# Reading a binder's interface on a peptidase C39-like domain

A leucine on one of the target's helices sits at the meeting point of the starting binder's helix and strands. The target is a peptidase C39-like domain-containing protein from Alphaproteobacteria, and the partner is a 63-residue minibinder.

Target: MTRFTIHDADRAHDEWGANCGPGALAAIMDMTLDEVKPIMLAVGFEGRRYTNPAMMNAALRIVGKPWRKIGANWPDYGLVRVQWEGPWTQPGVPMAARYRYTHWIGHFQGRTSRGVFDINCMNNGTGGCALADWERVIAPLLCANYPRATGGWHVTHAIEVERKAEAG

Starting binder: DDEDEEAVLKAHKSALKSISSSDDLSYSIRPSRRKGRYFFNIKLKSKKTGEIIQKIRIYPIEI

Here is the predicted structure of the unmutated complex.
Amino acid sequence: MTRFTIHDADRAHDEWGANCGPGALAAIMDMTLDEVKPIMLAVGFEGRRYTNPAMMNAALRIVGKPWRKIGANWPDYGLVRVQWEGPWTQPGVPMAARYRYTHWIGHFQGRTSRGVFDINCMNNGTGGCALADWERVIAPLLCANYPRATGGWHVTHAIEVERKAEAG
Amino acid sequence: DDEDEEAVLKAHKSALKSISSSDDLSYSIRPSRRKGRYFFNIKLKSKKTGEIIQKIRIYPIEI
Repeated sequence: MTRFTIHDADRAHDEWGANCGPGALAAIMDMTLDEVKPIMLAVGFEGRRYTNPAMMNAALRIVGKPWRKIGANWPDYGLVRVQWEGPWTQPGVPMAARYRYTHWIGHFQGRTSRGVFDINCMNNGTGGCALADWERVIAPLLCANYPRATGGWHVTHAIEVERKAEAG
Repeated sequence: DDEDEEAVLKAHKSALKSISSSDDLSYSIRPSRRKGRYFFNIKLKSKKTGEIIQKIRIYPIEI
């Protein structure tokens, strides 16, 4: 369960032009989108309308909970950035053109299955879905939103976030 | 921008047909307009039970 609604997600998109980075951060950190907004502004989100990995790292430093980079592996609990594949991901593409069409999600390992938070699923009330359903259904639909996307995707960056010990 | 919407809608319908070809799913896709741009609302249903399995909101992107 997130601390924000589909209406908050819509408003974030209206105001910021992109909502997946802030949304994933808010979901994983158990924060509202209103709480995340000043943090994202502090790391340069305004005027760019995207969240690159350096911005996400800086936002995590401001939040202050323990975190670490884990390359392109899946965290037990944390943030995952994927890239939609297409001509921009082919060998020989210049660096400036290579890093387009990315997406942030939350990921968590449950007892019996892996779960994903994706802000595009907030219409279900939580934004959560099983990873298998995200891979089979959500990712292909999101991918189709981008001109000349080929239907593939891959993880580019991931961040493990340690949950706080229960206070009792 | 009607041409851009039509192209994006066609791409989503194509993806939905591929997903639903797994036999048990049907879908609906409904555009809505916000600030001059189209959002797409997608419902996936079980053909066997009629239950909504997933609701997806597709936000427009900057090209």

That leucine is Leu141. Every structure and binding change here is computed, not measured. Each variant alters the current lead, initially the starting binder, at several positions, so individual effects are inferences.

## 1. The second and third strands

Do isoleucine 42 to phenylalanine, leucine 44 to valine and isoleucine 56 to valine make a stronger binder?

Prediction: No, a weaker one. Phe42 keeps contact with target Leu141, but the shorter valines largely withdraw from target Val137 and Ile138, probably loosening the hydrophobic packing.

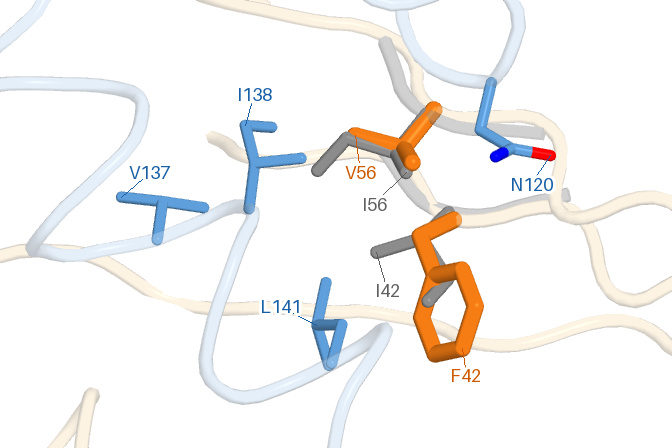
Replacements Val56 and Phe42 (orange) and the old side chains (gray), with target Asn120, Val137, Ile138 and Leu141 (blue). Dashes in these pictures mark polar contacts in a single prediction; the discussion ignores those that don't recur across predictions.

## 2. Second strand and tail

Imagine arginine 37 to histidine with glutamate 62 to lysine. How would affinity compare?

Prediction: Higher. Neither original residue has a steady contact. In a shifted pose, His37 hydrogen-bonds to the backbone of target Asp14, while Lys62 grazes target Asn145. This becomes the current lead.

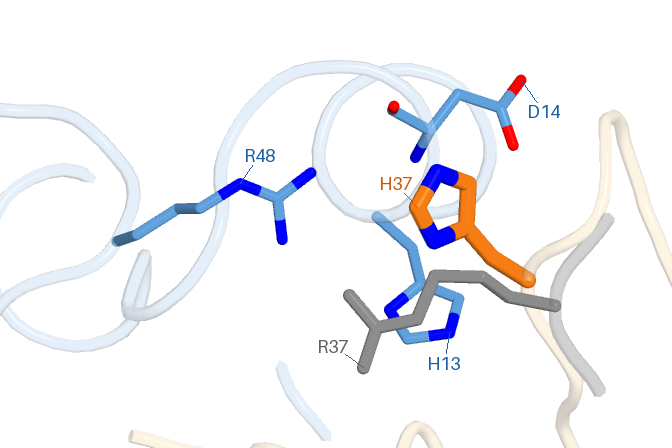
Arginine 37 to histidine, with target His13 and Asp14.

## 3. Helix and first strand

Would alanine 15 to aspartate, isoleucine 19 to glutamate and arginine 34 to histidine compromise the hold?

Prediction: Yes, severely. No reliable pose emerges. Plausibly, the acids suit the target's hydrophobic Val137 and Leu141 poorly, and histidine cannot replace arginine's salt bridges to target Asp10 and Asp14.

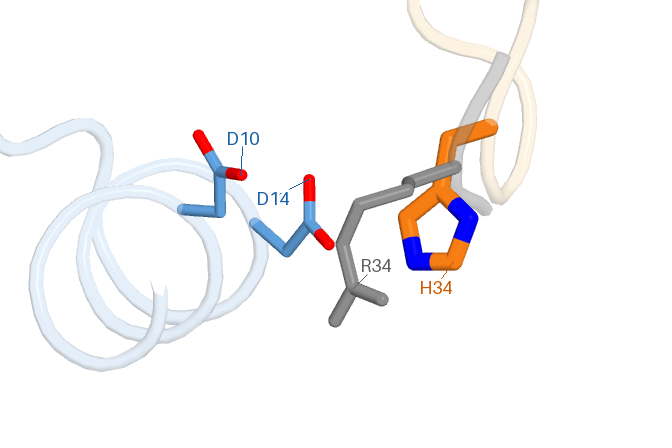
Arginine 34 to histidine, with target Asp10 and Asp14.

## 4. Helix and two strands

Does combining alanine 15 to aspartate, arginine 34 to tyrosine and glutamine 54 to asparagine reduce binding?

Prediction: Yes, sharply. Uncharged Tyr34 forfeits both salt bridges, and the shorter Asn54 loses a hydrogen bond to target Asn123. Asp15, like the alanine, hardly reaches the target.

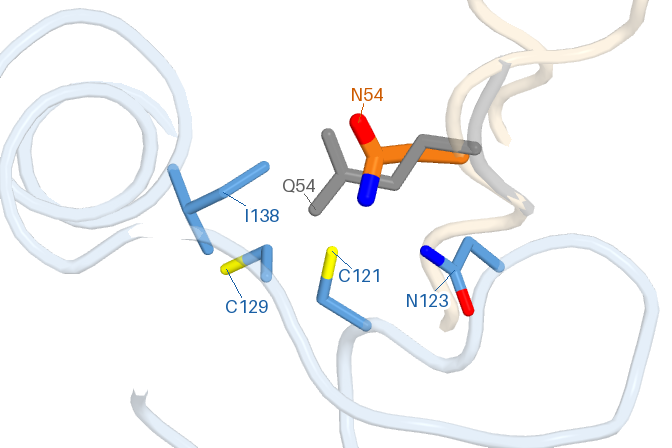
Glutamine 54 to asparagine, with target Cys121 and Asn123.

## 5. Neighbors on the third strand

With isoleucine 58 to valine and tyrosine 59 to arginine, does the variant outbind the current lead?

Prediction: No, it is far weaker. Arg59 forms a salt bridge with target Asp10 but lacks the ring's packing against target His13 and Met122. Val58 retreats from target Leu141.

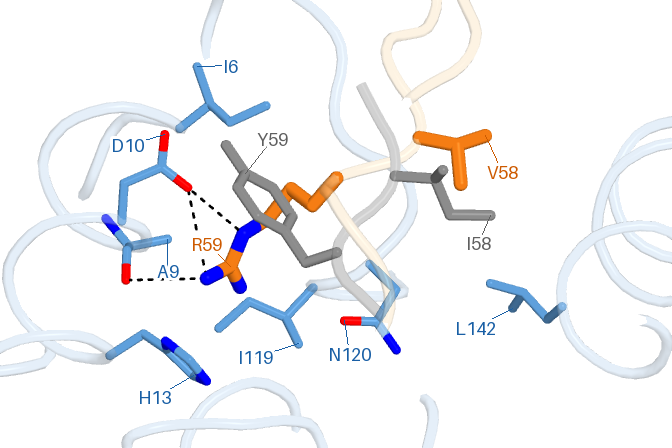
Replacements Arg59 and Val58, with target Asp10, His13 and Leu142.

## 6. First and third strands

Gain, loss or no change from arginine 34 to lysine and tyrosine 59 to lysine?

Prediction: A large loss. Lys34 keeps the charge yet loses both salt bridges. Lys59 pairs with target Asp10 but gives up the tyrosine's broad packing. Charge alone seems insufficient at either position.

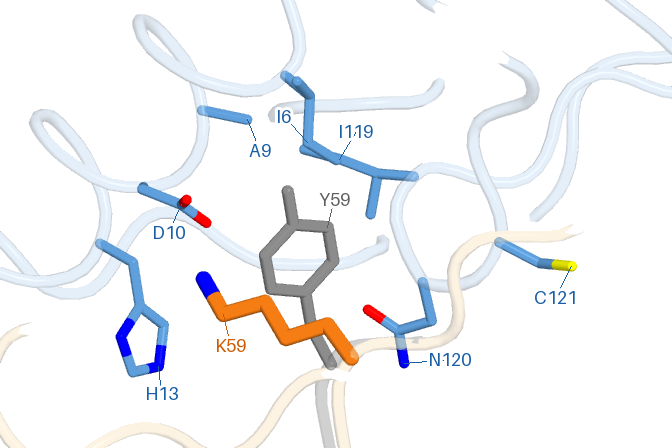
Tyrosine 59 to lysine, with target Asp10, His13 and Asn120.

## 7. Helix and third strand

Do leucine 16 to phenylalanine and tyrosine 59 to asparagine strengthen binding?

Prediction: No, they greatly weaken it. Phe16, though bulkier, only brushes target Leu141. The small Asn59 loses the tyrosine's packing and its hydrogen bond to target Asp10.

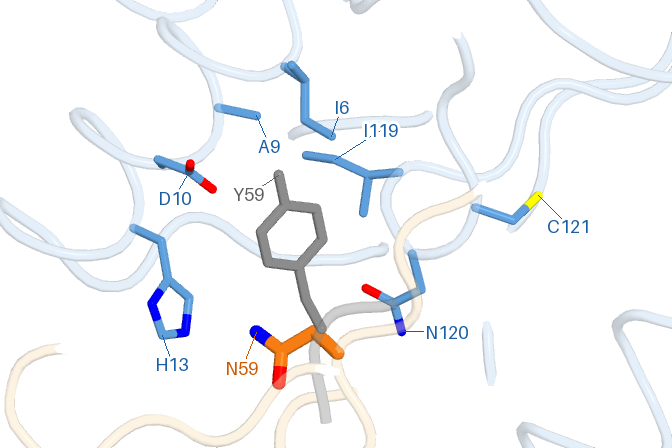
Tyrosine 59 to asparagine, with target Asp10, His13 and Asn120.

## 8. Loop, strand and tail

Picture lysine 35 to asparagine, isoleucine 42 to valine and isoleucine 61 to leucine. Where would affinity land?

Prediction: Lower. Leu61 settles against target Tyr146, but Asn35 slips away from target Asp14 and Val42 no longer reaches target Leu141. Binder His37 also loses its hydrogen bond.

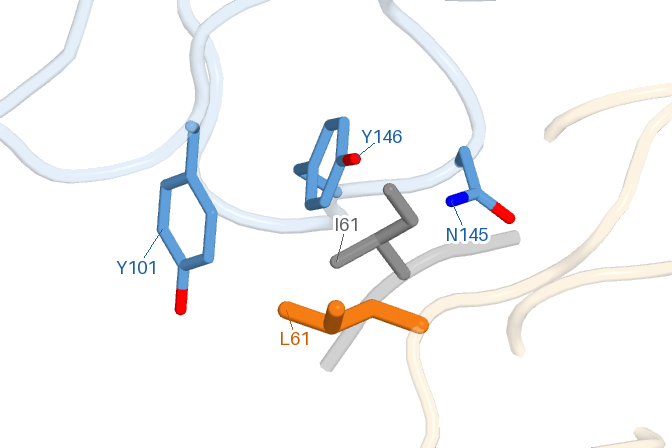
Isoleucine 61 to leucine, with target Asn145 and Tyr146.

## 9. Helix and loop

Would isoleucine 19 to glutamine and lysine 35 to isoleucine loosen the grip?

Prediction: Yes, drastically. The pose is too uncertain to read contacts from. The variant removes a hydrophobic partner for target Val137 and a positive charge beside target Asp14, and either could matter.

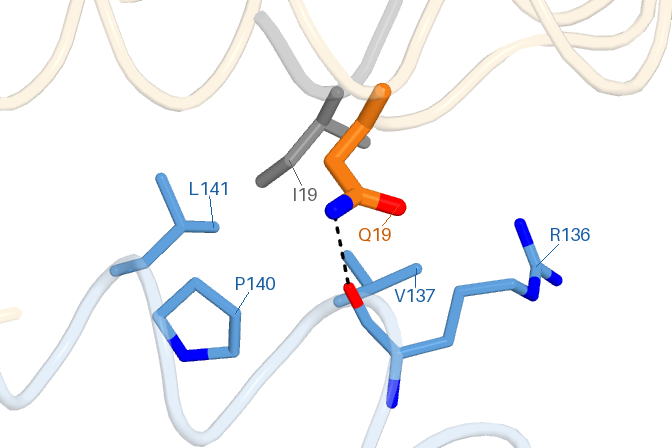
Isoleucine 19 to glutamine, with target Val137 and Leu141.

## 10. Third strand into the tail

Does binding drop with tyrosine 59 to tryptophan, proline 60 to serine and isoleucine 63 to glutamine?

Prediction: No, it rises. In a shifted pose, the larger Trp59 ring keeps a hydrogen bond to target Asp10 and adds packing on target Ile6, Asn19 and Ile119. Ser60's backbone bonds to target His13, while Gln63 makes no steady contact. This is the new lead.

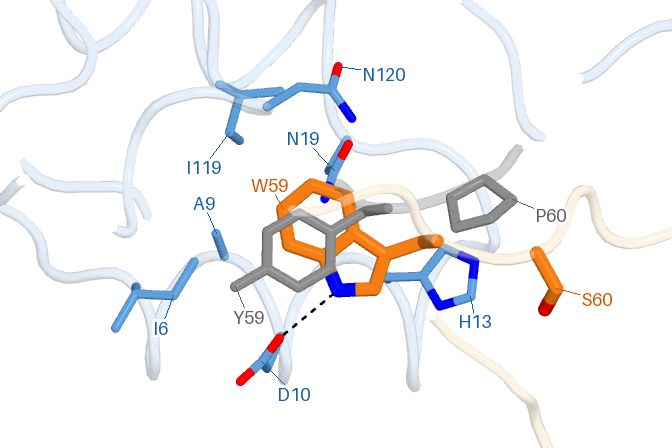
Replacements Trp59 and Ser60, with target Ile6, Asp10, His13, Asn19 and Ile119.

## 11. Across two strands

Do leucine 44 to tryptophan, isoleucine 58 to tyrosine and tryptophan 59 to threonine improve on the current lead?

Prediction: No, binding is weaker. The pose shifts, Trp44 adds contact with target Asp133, and Tyr58 hydrogen-bonds to target Leu141's backbone. These apparently cannot offset Thr59 engaging only target Asn120.

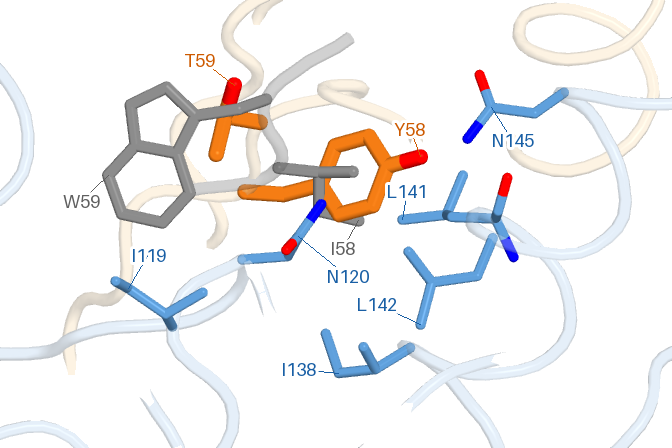
Replacements Thr59 and Tyr58, with target Asn120, Leu141 and Leu142.

## 12. Helix and third strand again

Gain, loss or no change from alanine 11 to glutamate and isoleucine 56 to valine?

Prediction: Essentially no change. Glu11 rests on target Ala144 as alanine does. Val56 trades target Asn120 and Ile138 for Leu141, so it may not be the culprit in variant 1.

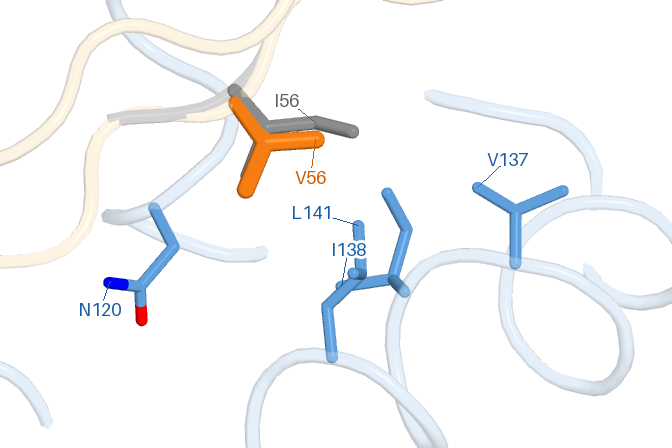
Isoleucine 56 to valine, with target Asn120, Ile138 and Leu141.

## 13. Third strand and tail

Is the binder stronger with lysine 55 to arginine and lysine 62 to glutamine?

Prediction: No, about equal. Arg55 extends from target Asn123 to Asn124. Gln62 avoids lysine's like-charge encounter with target Arg49 but loses a hydrogen bond to target Asp14's backbone, perhaps an even trade.

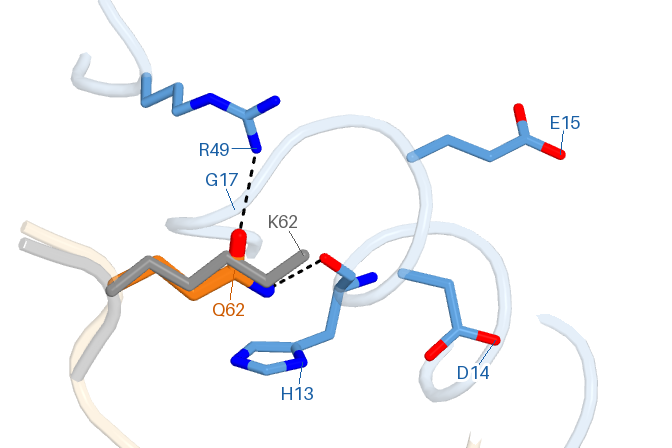
Lysine 62 to glutamine, with target His13, Asp14 and Arg49.

## 14. Helix and start of the third strand

Suppose we make histidine 12 to glutamine and glutamine 54 to histidine. How does affinity compare?

Prediction: It is higher. Gln12 preserves the hydrogen bond to target Leu141's backbone and adds one to target Asn145. His54 lays its ring on target Asp133 and Val137, where glutamine makes little contact. The lead passes to this variant.

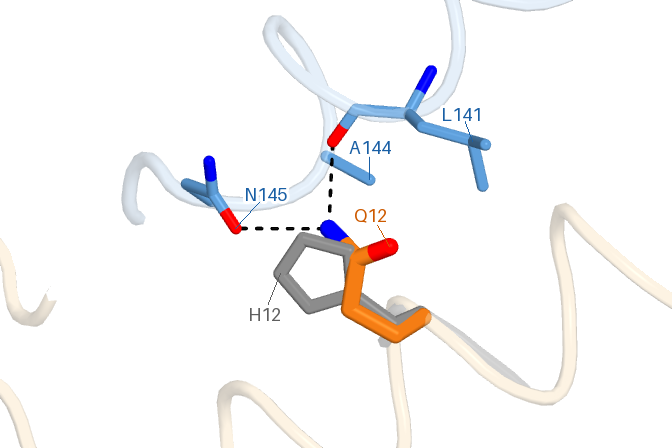
Histidine 12 to glutamine, with target Leu141 and Asn145.

## 15. Helix and second strand

Would aspartate 23 to leucine and histidine 37 to arginine undermine the hold?

Prediction: Yes, badly. Leu23 abandons a salt bridge with target Arg136. Arg37 hydrogen-bonds to target His13 but brings positive charge near target Arg49.

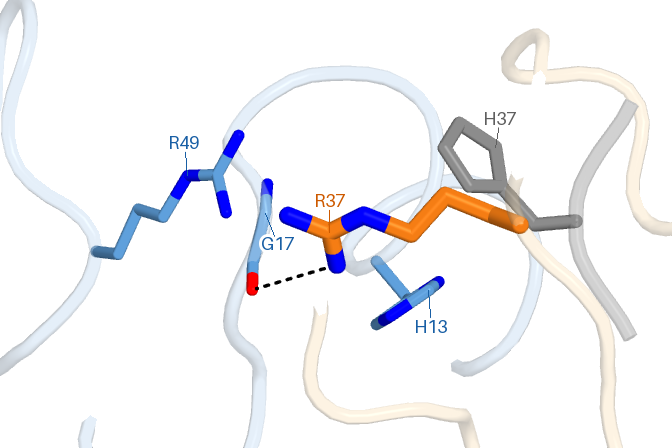
Histidine 37 to arginine, with target His13 and Arg49.

## 16. Helix and both ends

Do glutamate 3 to arginine, isoleucine 19 to aspartate and isoleucine 61 to leucine reduce binding?

Prediction: Yes, steeply. Asp19 gives up packing on target Val137 and Leu141 to pair with target Arg136, which binder Asp23 loses. Arg3 gains contacts around target Tyr146, and Leu61 keeps isoleucine's. Every polar replacement at 19 accompanies a large predicted loss.

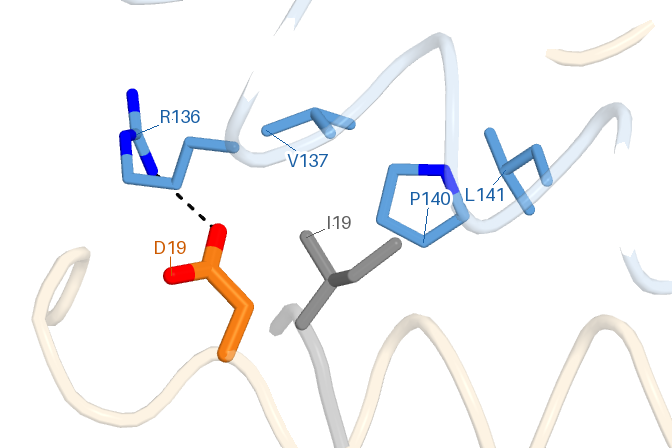
Isoleucine 19 to aspartate, with target Arg136, Val137 and Leu141.

## 17. Along the helix and third strand

With valine 8 to leucine and lysine 55 to glutamate, is the variant stronger than the current lead?

Prediction: No, weaker. Leu8 still touches target Asn145, and Glu55 swaps packing on target Asn123 and Asn124 for hydrogen bonds. Binder His54 loses target Val137, but the contacts offer no clear explanation.

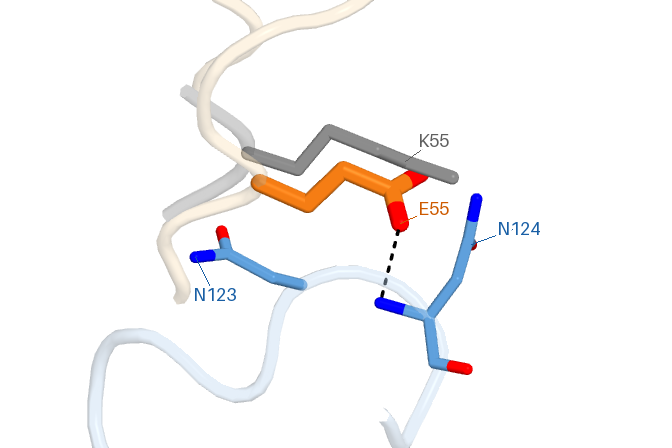
Lysine 55 to glutamate, with target Asn123 and Asn124.

## 18. Helix and second strand again

Gain, loss or no change from alanine 7 to isoleucine and histidine 37 to arginine?

Prediction: Little change. Ile7 newly reaches target Pro147, while Arg37 only skims target His13. Unless Ile7 is compensating, arginine is tolerable here, pointing to the lost Asp23 salt bridge in variant 15.

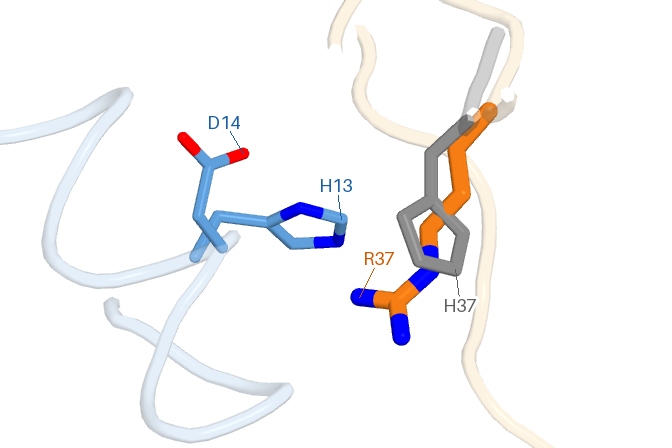
Histidine 37 to arginine, with target His13 and Asp14.

## What this target wants

The best design is variant 14, which also carries the replacements from variants 2 and 10. It is predicted to bind far better than the starting binder, with a confidently modelled interface.

Final binder: DDEDEEAVLKAQKSALKSISSSDDLSYSIRPSRRKGHYFFNIKLKSKKTGEIIHKIRIWSIKQ

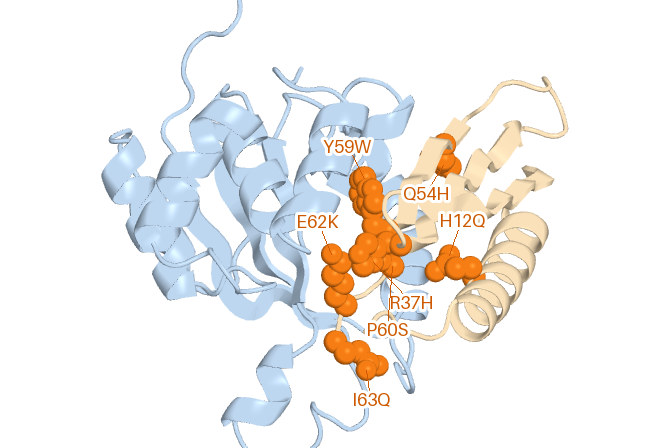
The final complex, target pale blue and binder pale orange, with changed side chains as orange spheres.

The predictions favor a large aromatic at binder position 59, with tryptophan spreading over the target surface around Asp10 and His13. They favor hydrophobic residues at binder 16, 19 and 58, facing target Val137, Leu141 and Leu142, and the pairing of binder Gln12 and His54 alongside that patch.

They also favor specific charges: binder Arg34, Lys35 and Arg57 by target Asp10 and Asp14, and binder Asp23 against target Arg136. Binder positions 11, 55, 56 and 62 appear to tolerate some variation.

The variants that fare worst in the predictions put a polar residue at 19, remove the ring at 59, or replace Arg34 or Asp23. A new salt bridge is not expected to repay the loss of broad packing.